Tuning an antibody against an ASCH domain protein

The target was an ASCH domain-containing protein from Aeromicrobium, possibly a single domain of it, and the binder was an antibody Fv. Nothing was measured in a lab: the structures were predicted, and every outcome was judged from the modelled interface.

Target sequence: MTFTLRAGDRVMVNGRLRNVTALDAVWAPRVRDRLVELARVRSTTTYGALKEDLGLPHPANGFGRILDLVAEDCRRRQEPRLDALVVTVEHDEVGAGHGEGAAAQREKVYAHWV

Starting design: VH: QVQLQESGAEVMKPGASVKISCKATGYDFTDFSMEWMKQRPGGGLEYIGEIIPLVSVTYYNEKFKGKATFTADTSSNTAYMQLSSLTSEDSAVYYCARLTNPADYWGQGTTLTVSS VL: DIELTQSPATLSVTPGDSVSLSCRASQSVVNFLHWYQQKSHEPPRLLIKYASELESGIPSRFSGSGSGTDFTLSINSVETEDFGMYFCGQSFNRLITFGGGTKLEIK

Here is the predicted structure of the unmutated complex.
């Protein structure tokens, strides 16, 4: 599966301009591909499940960066945000920072990919 | 100042292999992807594929899978493309380019002539 | 594969004319459409990225417009150094593809 961001690209994330690293360019597309697979079957996942399934080398505090890049790729493609499929174990929600609520965003994702 | 210096022109016989180099200066080679393109005489450009040098991860246009092989040497800041089992259809100019989406700096091109 | 169709194949003009070159994609590439110039015996040079963003160092007589499937490169008052080949290229997918080119030549 393809990804719009390459190593060396500059992207705006949380009001800051950031460089896409070589590791980002390897792993963000793989995370996107897995989330598309989940979207097609109306499923969700967690950070831990993704890390184990894909063998992500990032520590827990680095995974948000990868999800931010996946979200930016979605914005550039004019697609719903796939990162909404990554939920916390306790509440099956992505988090408070997504504005319109993660459940509503997930329904947009499913409508696009199912 | 970003520069990509390709190896010199090659004249090869059918069936041989050739390795084209692309030396990068003026930027951190391991921070960027490198792509390779083919341009036949009078024709348009074709994307062959790309490499992420830091981790040696490659992506190929299916048309060139088995034809082209990418490697990179991060100690010399040099990317390589090997073309195997050469035919006259491989006669073209080959470019490396730094790929930041889109490609922003290009090598000068390497002319490959395959003839008997 | 996303196919890019450029027209016209050749455009013959006099210096000072203003021209438009067309690029049509077989499916939407949103704004992931870029324009390159290639003069004889030189590598391509990036002119416009993301449909309309002028690359640093490119003269302001060049401009780009469009989105989705239909894109235009405009040159206001062609200068003698502008003659050569013009390619569009898309990077919406990893499989980057290019148009066949438009040759801009002196009339």
């Amino acid at each position: 599966m393809t990804f719009t961001l390459r190593a060396g690209d500059r992207v705006m994330v949380n009001g800051r301009l950031r460089n896409v690293t070589a590791l980002d360019a390897v792993w963000a597309p793989r995370v996107r591909d897995r989330l598309v697979e989940l979207a097609r079957v109306r499923s969700t996942t967690t950070y831990g499940a993704l890390k184990e399934d894909l063998g992500l080398p990032h520590p827990a505090n680095g995974f948000g960066r990868i999800l931010d890049l996946v979200a930016e790729d979605c914005r550039r493609r004019q697609e719903p945000r796939l990162d909404a499929l990554v939920v916390t174990v306790e509440h099956d929600e992505v988090g408070a920072g997504h504005g319109e609520g993660a459940a509503a965003q997930r329904e947009k994702v499913y409508a696009h990919w199912v | 100042q970003v520069q990509l210096q390709e190896s010199g022109a090659e004249v090869m016989k059918p069936g041989a292999s050739v390795k084209i180099s692309c030396k990068a200066t003026g930027y951190d080679f391991t921070d960027f992807s490198m792509e390779w393109m083919k341009q036949r005489p009078g024709g348009g450009l074709e994307y062959i594929g790309e490499i992420i040098p830091l981790v040696s991860v490659t992506y190929y246009n299916e048309k060139f899978k088995g034809k082209a092989t990418f490697t990179a040497d991060t100690s010399s800041n040099t990317a390589y493309m090997q073309l195997s089992s050469l035919t006259s259809e491989d006669s073209a100019v080959y470019y490396c380019a730094r790929l930041t989406n889109p490609a922003d700096y290009w090598g000068q091109g390497t002319t490959l002539t395959v003839s008997s | 594969d996303i196919e890019l169709t450029q027209s016209p194949a050749t455009l013959s003009v006099t210096p000072g004319d203003s021209v438009s070159l067309s690029c049509r994609a077989s499916q939407s590439v949103v704004n992931f459409l870029h324009w390159y110039q290639q003069k004889s015996h030189e590598p391509p040079r990036l002119l416009i990225k993301y449909a309309s963003e002028l690359e640093s160092g490119i003269p302001s007589r060049f401009s780009g417009s469009g989105s989705g499937t239909d894109f235009t490169l405009s040159i206001n008052s062609v200068e003698t150094e502008d003659f050569g080949m013009y390619f569009c290229g898309q990077s919406f997918n990893r499989l980057i593809t290019f148009g066949g080119g438009t040759k801009l030549e002196i009339k």

Numbering runs sequentially along each chain, and binder residues are labelled heavy or light. In the starting design, heavy CDR-H1 lay against target G8, while heavy I52, L54 and V57 covered the helix carrying target A22, A25 and V26. Heavy E50 formed a salt bridge with target R6, which also had the like-charged light R94 nearby. The light chain reached target T2, T4 and R76 through Q78. Each design was compared with its parent, the best design up to that point.

1. Heavy D31I replaced an aspartate whose backbone hydrogen-bonded to the backbone of target G8. The design ranked far lower, and no reliable pose emerged. Isoleucine could in principle make the same bond, so the branched, oily side chain may have disturbed the loop or suited a polar spot poorly.

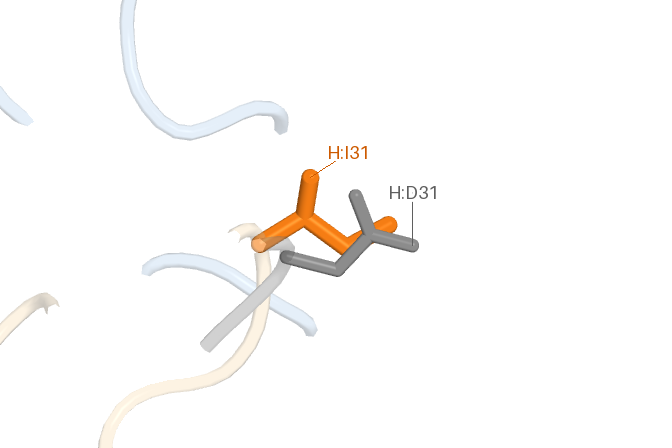
Heavy D31I, with no target residue near enough to draw; in all close-ups the old side chain is gray, the new one orange and the target blue. The close-ups each come from a single predicted structure, whose polar contacts are dashed; a bond that most other predictions lack is treated as absent in the text.

2. Heavy D104E changed a residue with no steady target contact, and light F92L changed one that packed against target R77. Predicted affinity increased, making this the parent. Light L92 still leaned on R77 and added a hydrogen bond from its backbone, while heavy E104 stayed clear. The heavy chain's contacts shifted too: S33 bonded backbone to backbone with target A7, E35 formed a salt bridge with target R6, and T100 settled on target G8. Heavy E50 and L99 lost their packing on R6, and heavy N101 its bond to target T4. This resettling may explain the gain, though neither substitution can be credited alone.

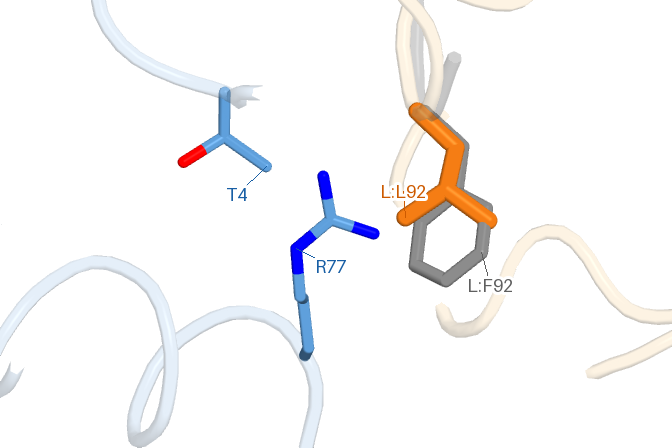
Light F92L beside target T4 and R77.

3. Heavy A103G removed a methyl group from a CDR-H3 residue that made no lasting contact. The design ranked higher and became the parent. Glycine made no steady contact either, so the effect was probably indirect, perhaps through extra backbone freedom in the loop.

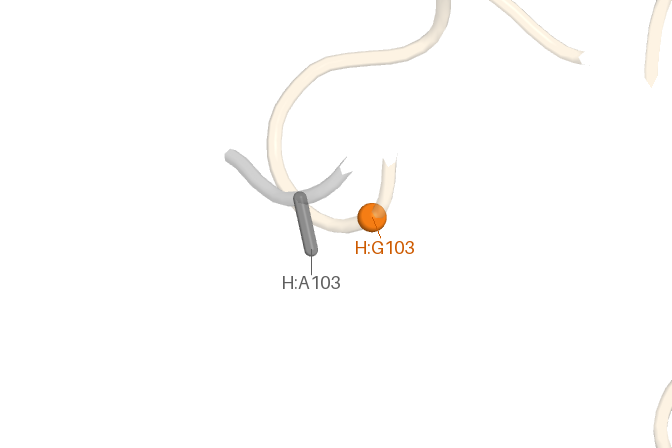
Heavy A103G, with no target residue within drawing range.

4. Heavy S33E, heavy V55M and light Y50E came together. The serine's backbone had bonded to target A7, the valine had grazed target V26, and the tyrosine had hydrogen-bonded to target R76. The trio was predicted to diminish binding sharply, and the pose became uncertain. Glutamate may have been too large so close to the target backbone, but either other substitution could be responsible.

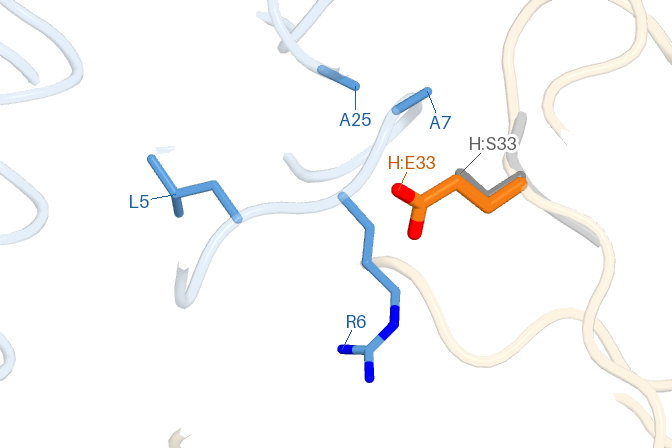
Heavy S33E overlaid on the parent's pose, with target L5, R6, A7 and A25.

5. Heavy T30A altered a residue at the fringe of target A22, and heavy P102E one resting on target R10. The pair was predicted to be harmless but no help, so the parent stayed. Heavy A30 had no steady contact, and E102 still packed on R10. Heavy T100 and N101 gained packing on target D9, N101 rearranged its bond to the R10 backbone, and heavy D31 lost its bond to target G8. Gains and losses may have cancelled.

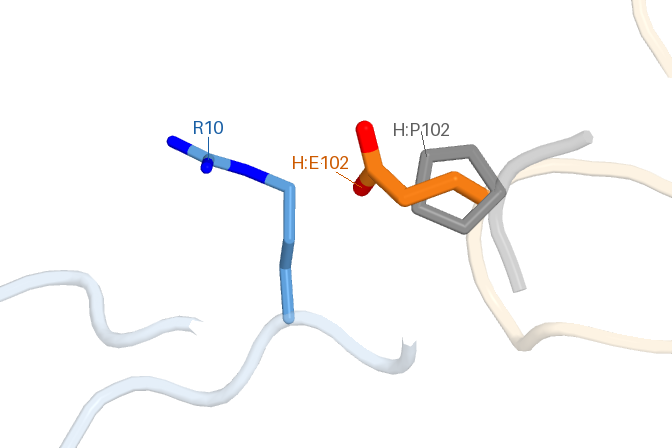
Heavy P102E next to target R10.

6. Light F32L shrank a side chain lying on target T4 and R76, while light L92F restored the original residue where leucine's backbone bonded to target R77. Predicted affinity was essentially unchanged, and neither was kept. Light L32 held only R76, light F92 both packed on and bonded to R77, and light Y50 lost its bond to R76. Heavy S33 gained a bond to the target A7 backbone. This patch seemed to accept either hydrophobic residue, at least in these combinations.

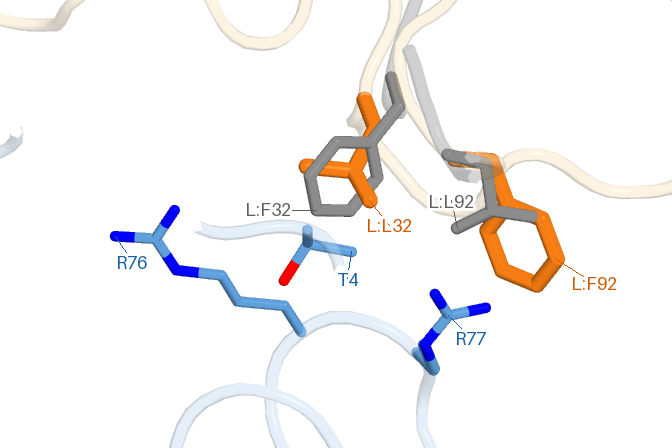
Light L92F and F32L with target T4, R76 and R77.

7. Heavy F32Y added a hydroxyl to the ring on target G8, and light F32R replaced the ring on target T4 and R76. The design ranked much lower, with no dependable placement. An arginine facing R76 could well be repelled, although the tyrosine may also have contributed.

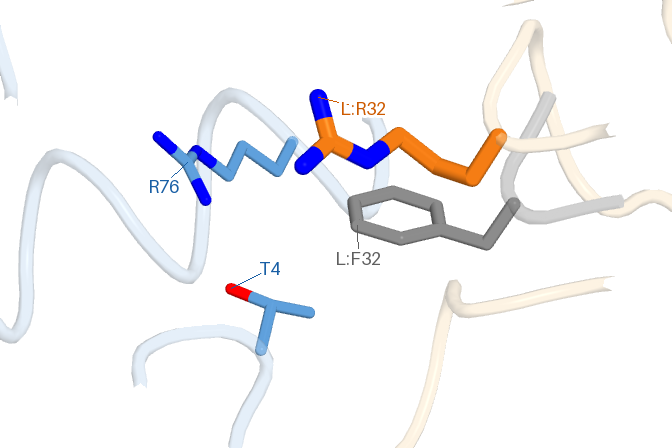
Light F32R near target T4 and R76.

8. Heavy S33A, heavy I52V and light R94S each shortened a side chain. The old residues had, respectively, bonded to target A7, packed on target A22 and A25, and brushed target M1, F3, A25 and P29. Predicted affinity decreased steeply. Heavy A33 kept the backbone bond and light S94 found one to target M1, but heavy V52 no longer reached A25, and light L92 lost its bond to target R77. Thinner coverage of the helix is one plausible cause.

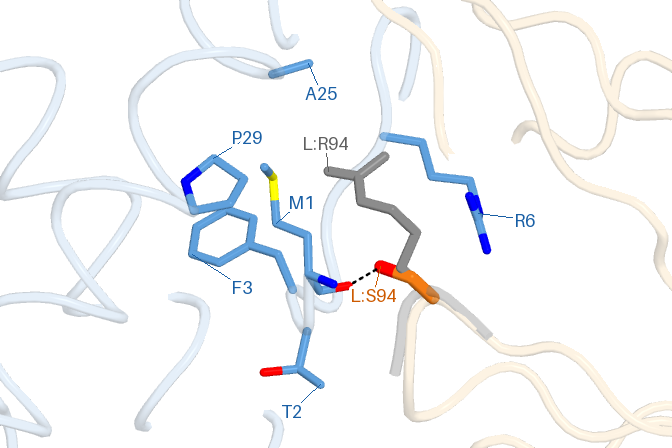
Light R94S among target M1, T2, F3, R6, A25 and P29.

9. Heavy F32Y was paired with heavy S33R, changing the neighbours that met target G8 and A7. The combination was predicted to be very harmful, leaving no trustworthy pose. Arginine would bring bulk and positive charge close to target R6. However, the tyrosine was shared with design 7 and could not be cleared of blame.

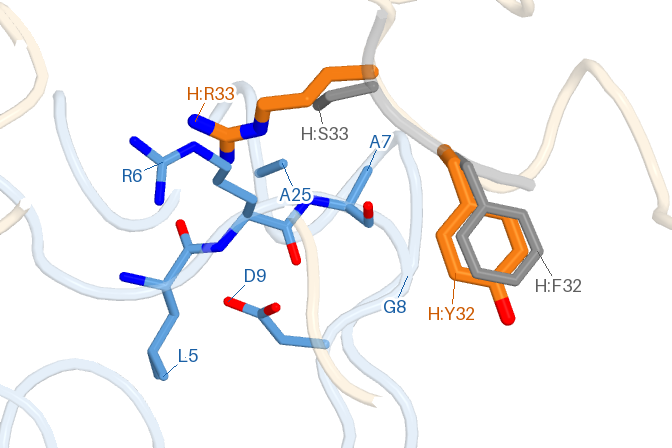
Heavy S33R and F32Y overlaid on the parent's pose, with target L5, R6, A7, G8, D9 and A25.

10. Heavy V55N and light I96F changed residues in slight contact with target V26 and R6, respectively. This design ranked far below its parent and could not be placed with confidence. Asparagine may have suited the hydrophobic helix poorly, or phenylalanine may have crowded R6.

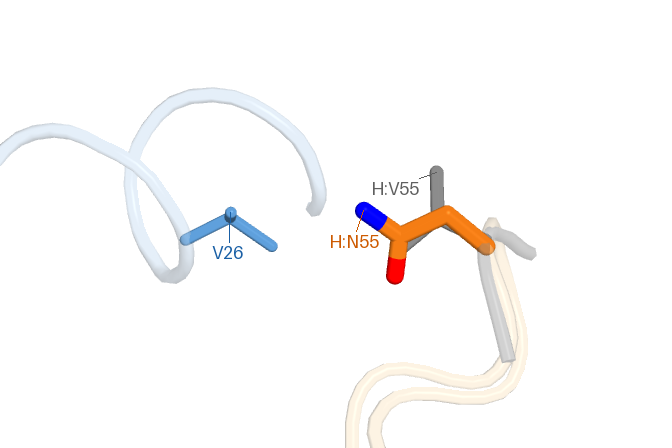
Heavy V55N overlaid on the parent's pose beside target V26.

11. Heavy V55F, heavy Y59I and light R94L replaced the valine skimming target V26, the tyrosine packed on target M1, and the arginine loosely touching target M1, F3, A25 and P29. A large decrease in affinity was predicted. Yet heavy F55 spread across target A22, L23 and V26, and light L94 packed on target M1 and R6 and bonded to R6 through its backbone. Heavy S33 and T100 also gained packing. Against that, heavy I59 lost M1 and light Y50 lost its bond to target R76. The contacts alone did not explain so large a drop.

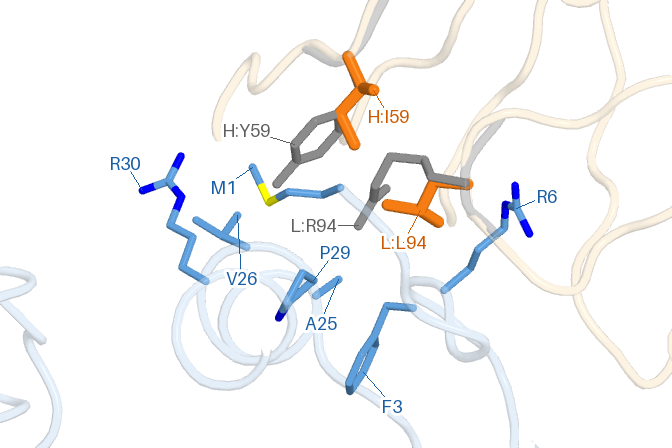
Light R94L and heavy Y59I with target M1, F3, R6, A25, V26, P29 and R30.

12. Heavy L99F, light N93R and light L95F enlarged a residue just touching target R6, one skirting target T2, F3 and R77, and one with no steady contact. They were predicted to diminish binding greatly, and no clear pose was found. Crowding between the CDR3 loops, or another positive charge near R77, might be why.

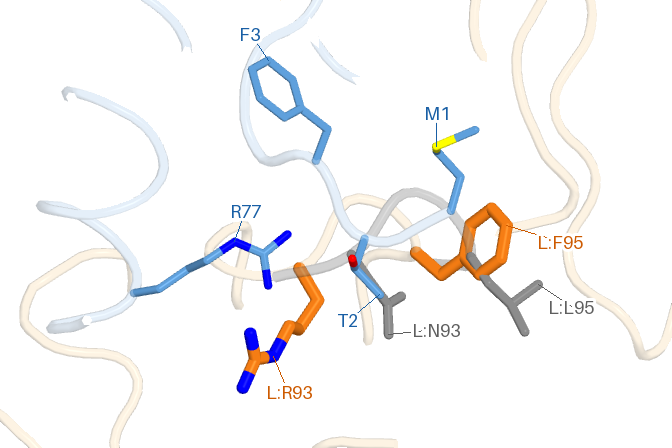
Light N93R and L95F with target M1, T2, F3 and R77.

13. Heavy S33A, E35Y and Y59V changed the residues that bonded to target A7, formed a salt bridge with target R6, and packed on target M1. The design ranked far lower. Heavy A33 and Y35 only grazed their partners, and V59 had no steady contact. Heavy T100 lost its packing on target G8, heavy N101 its backbone bond to target R10, and light Y50 its bond to target R76. Such widespread loosening suggested that the antibody no longer sat snugly.

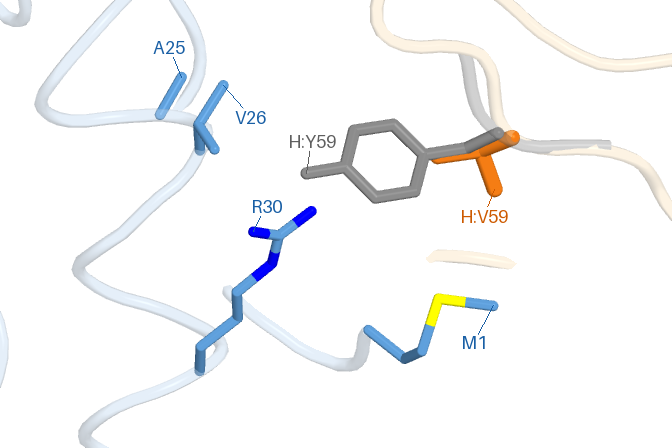
Heavy Y59V with target M1, A25, V26 and R30.

14. Heavy V57Q replaced a valine packed on target V26, and light R94V replaced the arginine lying lightly against target M1, F3, A25 and P29. Predicted affinity decreased drastically, with no settled pose. Polar glutamine may have spoiled a hydrophobic contact. Light R94 had now been replaced in several low-ranking designs, though never alone.

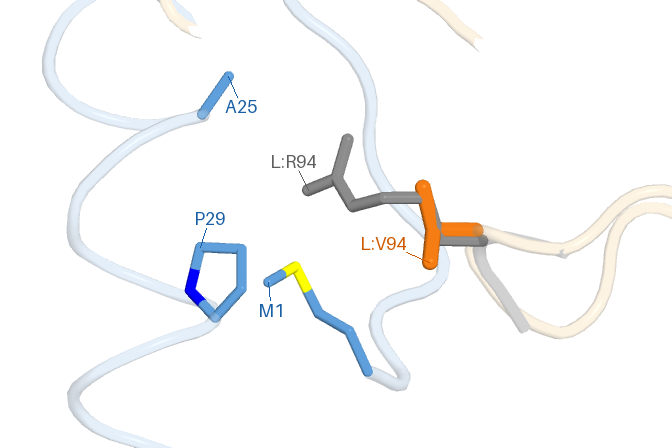
Light R94V overlaid on the parent's pose, with target M1, A25 and P29.

15. Heavy D28S, E35Q and P102E changed a residue with no steady contact, the salt-bridge partner of target R6, and the proline on target R10. The set was predicted to boost binding and was kept. Heavy S28 stayed clear, Q35 only brushed R6, and E102 packed on R10. Heavy N101 gained packing on target D9 and rearranged its bond to the R10 backbone, while light L92 lost its bond to target R77. In this model heavy E50 formed the salt bridge with R6, which may have made the charge at heavy 35 dispensable. P102E had brought no gain alongside T30A, so the credit could not be assigned.

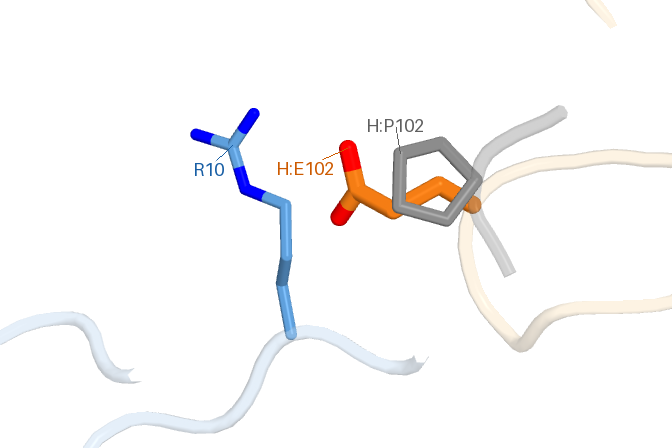
Heavy P102E against target R10.

Design 15 was the best overall, ranking far higher than the start with a confidently predicted interface. It carried heavy D28S, E35Q, P102E, A103G and D104E, plus light F92L.

Final design: VH: QVQLQESGAEVMKPGASVKISCKATGYSFTDFSMQWMKQRPGGGLEYIGEIIPLVSVTYYNEKFKGKATFTADTSSNTAYMQLSSLTSEDSAVYYCARLTNEGEYWGQGTTLTVSS VL: DIELTQSPATLSVTPGDSVSLSCRASQSVVNFLHWYQQKSHEPPRLLIKYASELESGIPSRFSGSGSGTDFTLSINSVETEDFGMYFCGQSLNRLITFGGGTKLEIK

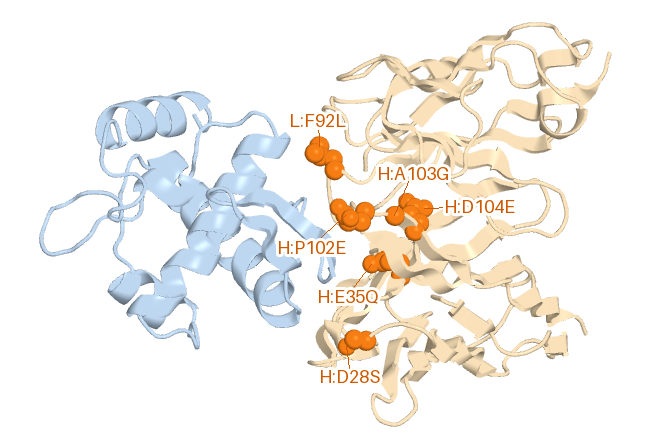
The final complex, with the target pale blue, the binder pale orange and side chains that differ from the start as orange spheres.

The predictions favored a binder that followed the target from A7 to R10 with backbone hydrogen bonds and close packing, using heavy D31, F32 and S33 along with heavy T100, N101 and E102. Glycine just beyond, at heavy 103, was predicted to be helpful. Target R6 had an acidic partner in each successive parent, finally heavy E50. The helix at target A22, A25 and V26 suited the aliphatic heavy I52, L54 and V57, while heavy Y59 and light R94 covered target M1. Around target R76 through Q78, the models favored hydrophobic residues at light 30, 32 and 92, with light N93 supplying a hydrogen bond.

The clearest thing to avoid was isoleucine at heavy 31. Other warnings came from combined substitutions and were less certain: large charged residues at heavy 33, tyrosine at heavy 32, new arginines facing the target's own, polar residues against the helix, and replacing heavy Y59 or light R94.